Scientist: The target is a MarR family transcriptional regulator from Desulfobacterales.

Target sequence: MDIVMTSHVSEIKPGKIIHNLFLEVFALHDVLFGIMDKVHEQAGLATSQHKVILVLTHTGPVTVPDIADRLGVSRQFVQTVCNQLSSRGFLQFIDNPRHKRSKLAVLTDPGRTAFQAAQQKENEIIERALPDLDPEKTAQACRLLKTIRQSLPSG

Starting binder: SDEEPVVRLIRLYRLAFRFADEAADAGARLSDAEFDEAALRYARENGLEPESEEERREFRRAFARARKLYLLKLAAQDQ

A model of the two together, with the target as the first chain:
Amino acid sequence: MDIVMTSHVSEIKPGKIIHNLFLEVFALHDVLFGIMDKVHEQAGLATSQHKVILVLTHTGPVTVPDIADRLGVSRQFVQTVCNQLSSRGFLQFIDNPRHKRSKLAVLTDPGRTAFQAAQQKENEIIERALPDLDPEKTAQACRLLKTIRQSLPSG
Amino acid sequence: SDEEPVVRLIRLYRLAFRFADEAADAGARLSDAEFDEAALRYARENGLEPESEEERREFRRAFARARKLYLLKLAAQDQ
């Protein structure tokens, strides 16, 4: 049983309520940033490997420079990660029919299976950490956050 | 301890941010050093003690992140 201190949140104007929501989003982001590398590692794929596979799942076959552009990191870093994935049999390089001197990084069937297994393990770790979280309320929160993100000006 | 490292890290962040919430809600005025010391004491009282040099660094990172929330919440309450 958690000891709950008396809340000091009283009457809050609409702008104050939204500000408090943003504070929680930033705090949650900081917590997730602090733990997710270890969660990914425990689940069997480093964060960098997870990100590369996620790009390939979304795009299909693409070049290392394309992956680097999407992730906002150097080509050298992405090449290193792709080599790690290739050595594990999760990624292969094939000839690029549009540019014969470049290679396309392609996710293999074992790579797809490994990513799905890692996501399963990640979900299990998170579920153990949050055993009492109400799925319906969580889904409502996801929809609200998406609505807010889509409603904010892009520029 | 026999706890999985990821479970310990999640518990560290839960405790660090719970302390930050409680300290801000109570209006406690702490220097950076006082915050980190009290956060460590709070973690110890809840059964979490750093067991390696790497884990001490993880504690410091978690406390710094939690301290950011504490300062923002405390400042928001002064309006």

Colleague: All the structures and binding effects we discuss are computed predictions, not measurements.

Scientist: What does K73->L, in the binder's third helix, do?

Colleague: Predicted affinity is lower than for the starting design, which stays as our reference, the best design so far. Neither lysine nor leucine makes a lasting contact with the target here, so the contacts don't explain the loss.

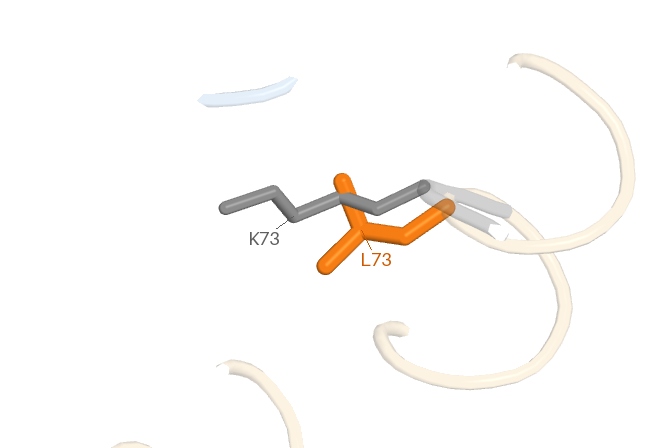
The binder's K73->L, with the old side chain gray and the new one orange; target residues, blue in close-ups, are too distant to appear. Throughout, dashed lines are the polar contacts of just the one model drawn; only those that persist from model to model count as bonds in the text.

Scientist: And Y13->H, in the first helix?

Colleague: That is expected to be a much weaker binder. The tyrosine lies against the target's V31, G34 and I35, while the histidine design cannot be placed reliably. Glycine has no side chain, so it probably leaves a hollow between those hydrophobic neighbours, which a smaller, more polar ring would cover poorly.

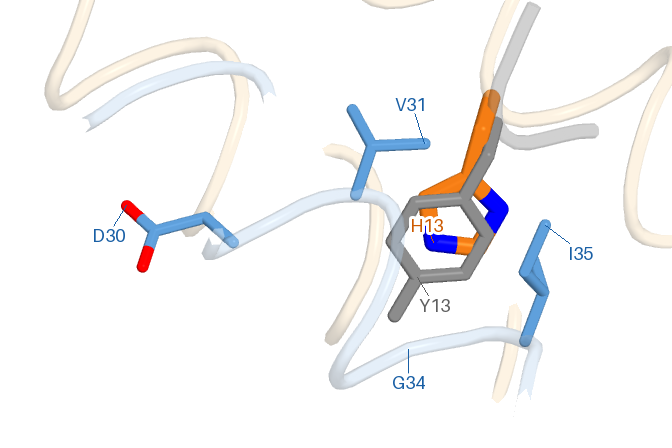
Y13->H beside the target's D30, V31, G34 and I35.

Scientist: How does V6->M fare, earlier in that helix?

Colleague: It brings a large predicted loss. Valine nestles among the target's K38, V39, Q42 and I125. With methionine the binding arrangement is uncertain, so I can only infer that this space suits a short, branched side chain better than a long, flexible one.

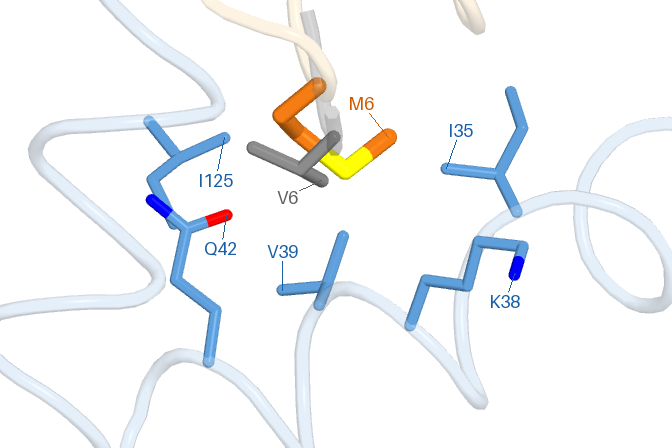
V6->M among the target's I35, K38, V39, Q42 and I125.

Scientist: What about D25->N, also in the first helix?

Colleague: Predicted affinity is essentially unchanged, and the reference keeps its aspartate. The mutation removes a negative charge while preserving shape, but neither side chain engages the target consistently, which may be why it matters so little.

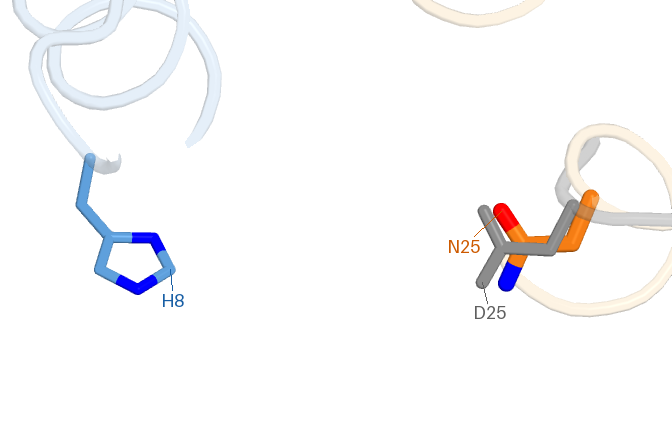
D25->N with the target's H8.

Scientist: What happens with E4->W, in the loop at the binder's N-terminus?

Colleague: It is expected to reduce affinity. The glutamate forms a salt bridge with the target's R128, whereas tryptophan only grazes that arginine and the target's I125. The design gives up a charge pair, and the big ring apparently finds little to lie against.

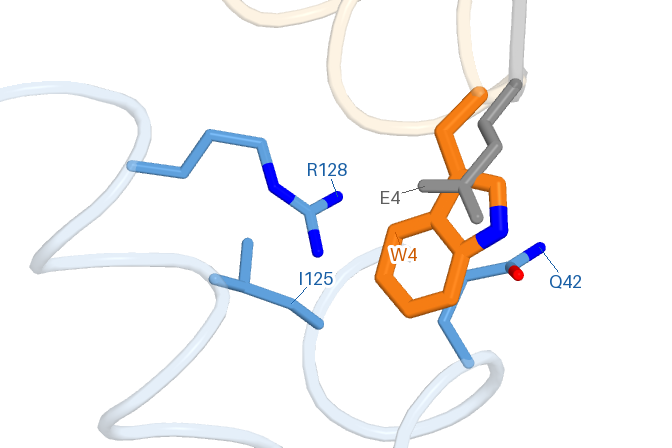
E4->W near the target's Q42, I125 and R128.

Scientist: Back in the first helix, what does Y13->W give?

Colleague: A predicted loss, though a smaller one than with histidine. Tyrosine's fit over the target's V31, G34 and I35 gives way to an arrangement too uncertain to interpret. An aromatic ring alone seems insufficient, and its size and shape probably matter too.

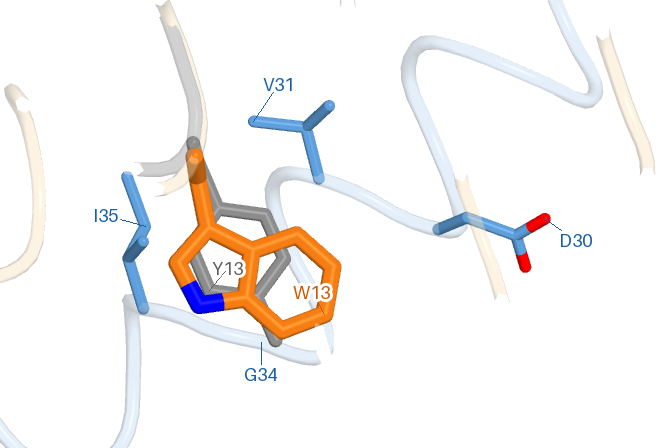
Y13->W beside the target's D30, V31, G34 and I35.

Scientist: And P5->D, at the start of that helix?

Colleague: This design is expected to be a weaker binder. Proline brushes the target's K38, but aspartate finds no regular partner, despite its complementary charge. The binder's E3 gains contact with the target's Q42, while its E4, V6 and I10 lose their contacts with the target's R128, I125 and I35, respectively. Proline's rigidity may help position this whole end of the binder.

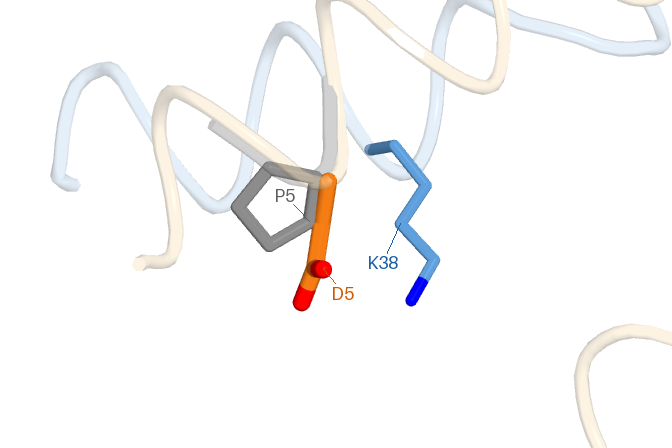
P5->D with the target's K38.

Scientist: What comes of E58->D, in the third helix?

Colleague: Predicted affinity is higher, and this design becomes the reference. Both acids make only glancing contact with the target's K38, but the binder's E54, about one helical turn away, now forms a salt bridge with that lysine. Shortening one side chain may give its neighbour better access to the charge.

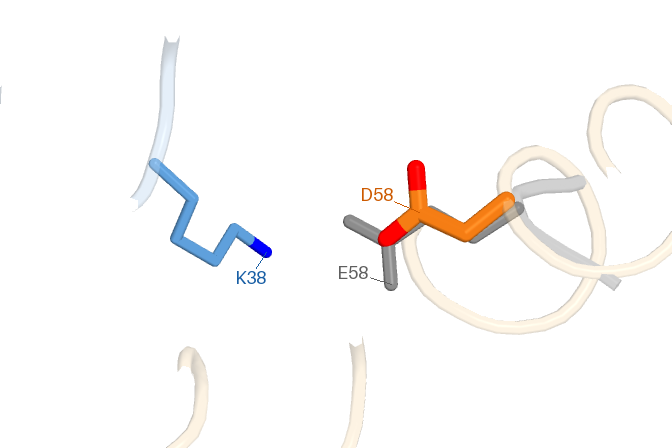
E58->D with the target's K38.

Scientist: On that background, what does V7->F do in the first helix?

Colleague: It is expected to enhance affinity, so the reference now carries E58->D + V7->F. Valine hardly reaches the target's R128, while phenylalanine rests against both that residue and the target's I125. The ring plausibly covers hydrophobic surface that valine leaves open, including the carbon stem of the arginine.

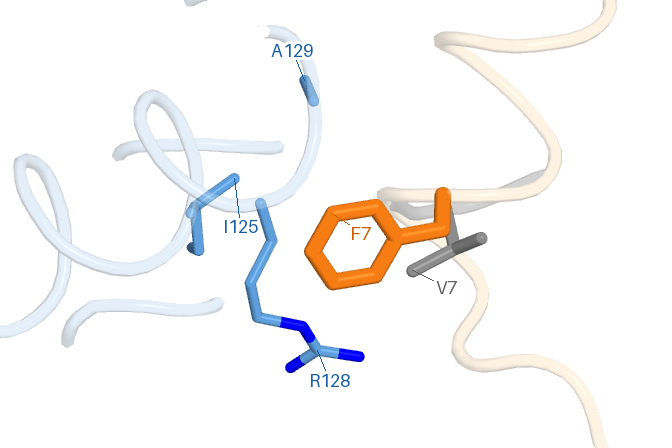
V7->F beside the target's I125, R128 and A129.

Scientist: How about F17->L, further along the helix?

Colleague: Predicted affinity is far lower. Phenylalanine spans the target's A27 and V31, and leucine keeps only the valine contact. Both are hydrophobic, so the likely difference is reach: a broad ring can cover the low surface over an alanine, where leucine falls short.

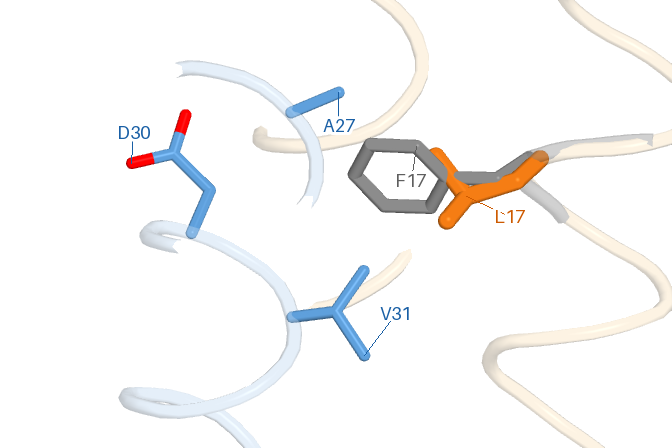
F17->L facing the target's A27, D30 and V31.

Scientist: And I10->W, on the same face of the helix?

Colleague: That is expected to reduce affinity sharply. Isoleucine sits against the target's I35 and A129, and tryptophan keeps both while also reaching the target's L130. The contacts alone don't account for the result, though the bulky ring may strain a snug site. Touching more residues need not mean fitting better.

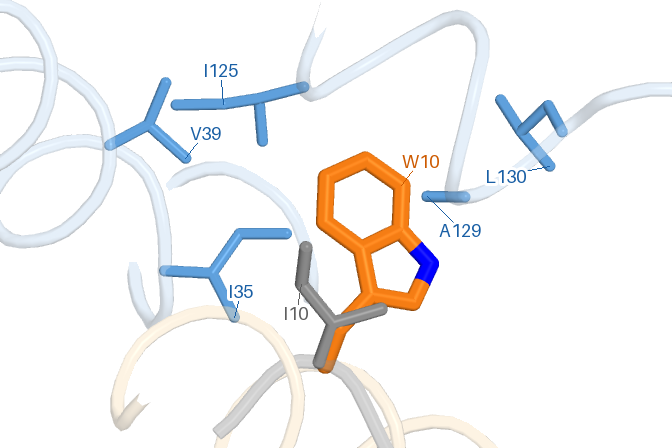
I10->W among the target's I35, V39, I125, A129 and L130.

Scientist: Returning to binder position 7, what does F7->D do?

Colleague: Predicted affinity holds about level, and phenylalanine stays in the reference. Aspartate replaces the ring's contacts with the target's I125 and R128 by a salt bridge to that arginine, while the binder's E4 loses its own bridge to it. This part of the target seems to accept either a ring or a complementary charge.

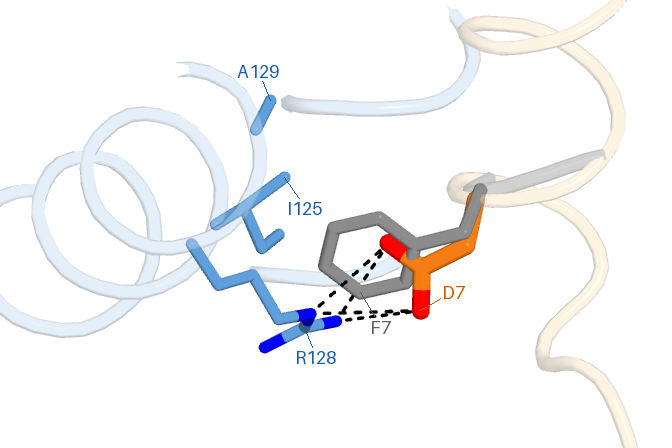
F7->D beside the target's I125, R128 and A129.

Scientist: What about E4->Y, in the N-terminal loop?

Colleague: It is expected to be a weaker binder than the reference. The salt bridge to the target's R128 disappears, and tyrosine merely skims that residue. As with tryptophan, a large aromatic group in this loop seems to gain little in exchange for the charge.

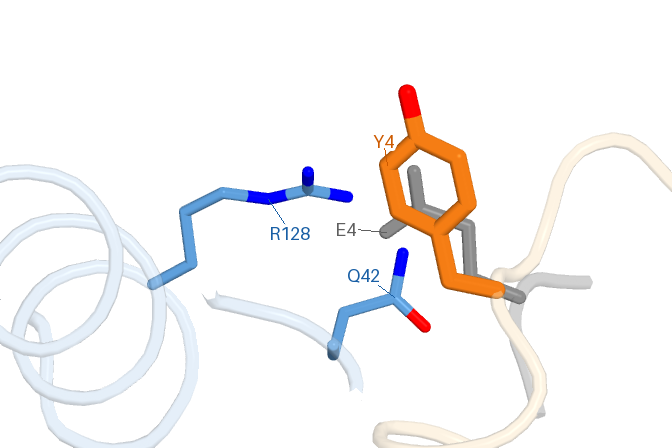
E4->Y near the target's Q42 and R128.

Scientist: How does Y13->M turn out, in the first helix?

Colleague: The predicted loss is large. Methionine keeps tyrosine's contacts with the target's V31 and I35 but misses G34. Elsewhere, the binder's D58 gains a salt bridge with the target's K38, and the binder's R65 settles against the target's F33 and G34, yet these don't compensate. Together with histidine and tryptophan, this suggests that tyrosine's particular flat shape suits the patch.

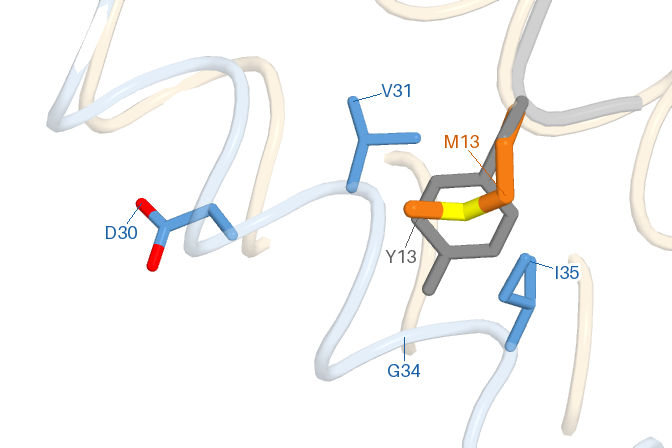
Y13->M beside the target's D30, V31, G34 and I35.

Scientist: And E4->I, back in the loop?

Colleague: There is no clear change in predicted affinity, so glutamate stays. Isoleucine gives up the salt bridge to the target's R128 and makes only light contact with it and the target's Q42. The bridge therefore looks dispensable, and the predicted losses with tryptophan and tyrosine may owe something to their bulk.

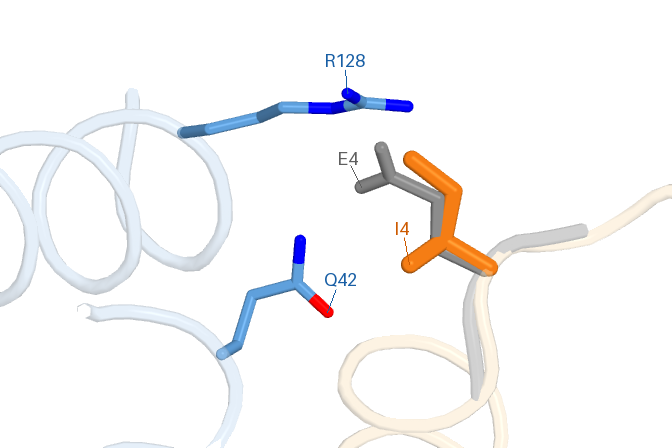
E4->I near the target's Q42 and R128.

Scientist: What does F7->P do within the first helix?

Colleague: This design is expected to be a far weaker binder. Proline holds neither of the ring's contacts with the target's I125 and R128. The binder's E4 also loses its bridge to that arginine, and its I10 parts from the target's I35, although its D58 gains a bridge to the target's K38. Proline lacks a backbone amide hydrogen and restricts backbone geometry, so it may distort this stretch of helix.

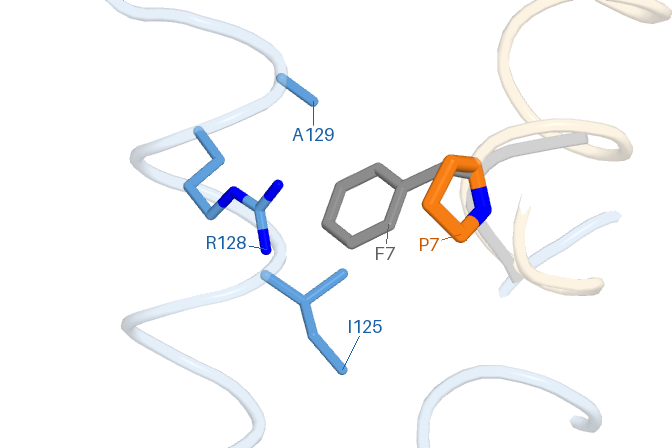
F7->P beside the target's I125, R128 and A129.

Scientist: What about L69->R, in the third helix?

Colleague: That is a predicted gain, and the mutation joins the reference. Leucine contacts only the target's A27. Arginine preserves that contact, adds a salt bridge with the target's E24 and donates a hydrogen bond to the backbone of the target's L23. Its carbon stem probably stands in for leucine while its charged tip reaches polar partners.

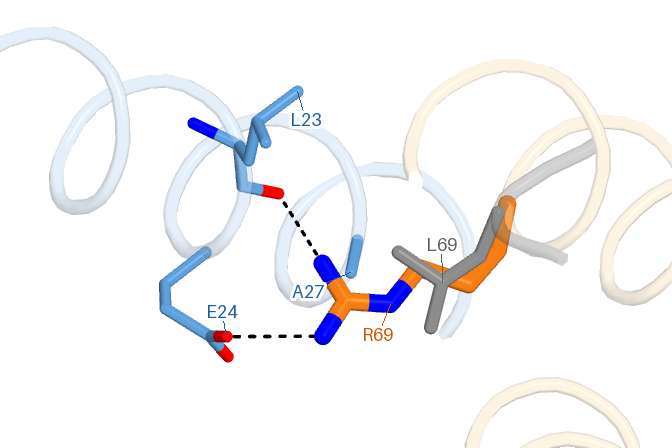
L69->R facing the target's L23, E24 and A27.

Scientist: And I10->M, in the first helix?

Colleague: Predicted affinity is about the same, so the reference retains isoleucine. Methionine meets the same target residues, I35 and A129. The binder's V6 and F7 pick up contacts with the target's I125 and A129, respectively, without evident benefit. A flexible hydrophobic side chain of similar volume seems to fit where tryptophan is too large.

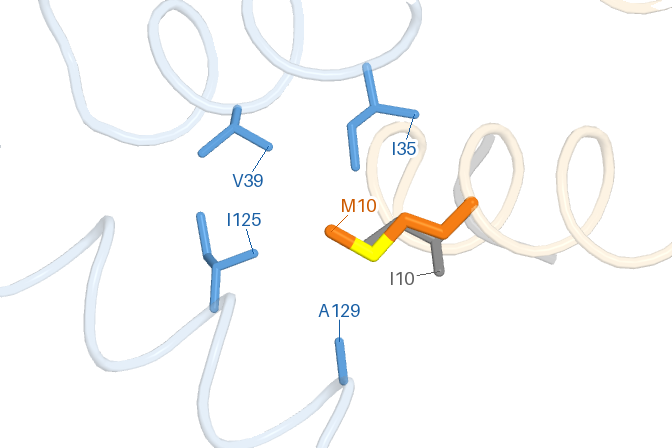
I10->M among the target's I35, V39, I125 and A129.

Scientist: Which design comes out best overall?

Colleague: The one carrying E58->D + V7->F + L69->R. It is expected to be a much stronger binder than the starting design, and its interface is modelled with confidence.

Its sequence is: SDEEPVFRLIRLYRLAFRFADEAADAGARLSDAEFDEAALRYARENGLEPESEEERRDFRRAFARARKRYLLKLAAQDQ

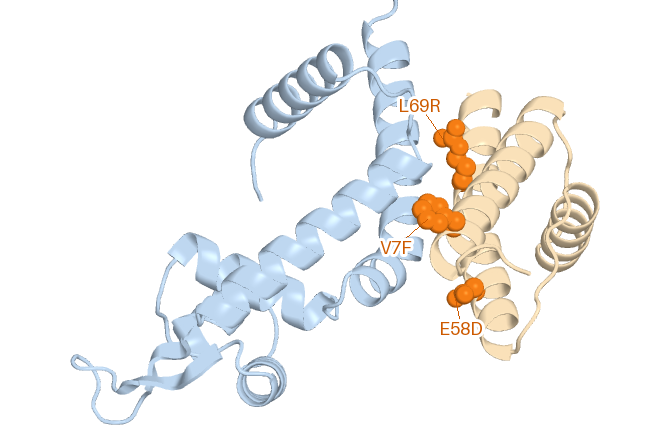
The final complex, with the target pale blue, the binder pale orange and the side chains from E58->D + V7->F + L69->R as orange spheres.

Scientist: So what does this target want from a binder?

Colleague: The predictions favor a closely fitted hydrophobic face on the binder's first helix. That means tyrosine at 13 over the target's V31, G34 and I35, phenylalanine at 17 across the target's A27 and V31, and a compact valine at 6 against the target's K38, V39 and Q42. Binder position 10 suits a medium-sized hydrophobic residue, isoleucine or methionine. Position 7 does well with a side chain that engages the target's R128, either phenylalanine or aspartate.

On the third helix, they favor complementary charges: arginine at 69 for the target's E24, and the acids E54 and D58, which both pair with the target's K38 in the final model. The binder's L9 also lies against the target's I35 and K38, its R14 hydrogen-bonds to the backbone of the target's A129, and its R65 and K68 meet the target's D30, though no mutation tests those four.

Scientist: And what should a design avoid?

Colleague: The largest predicted losses come from smaller side chains at binder positions 13 and 17, methionine at 6, tryptophan at 10 and proline at 7. The predictions also favor keeping the binder's P5 and K73, and avoiding tryptophan at 13 and large aromatic rings at 4.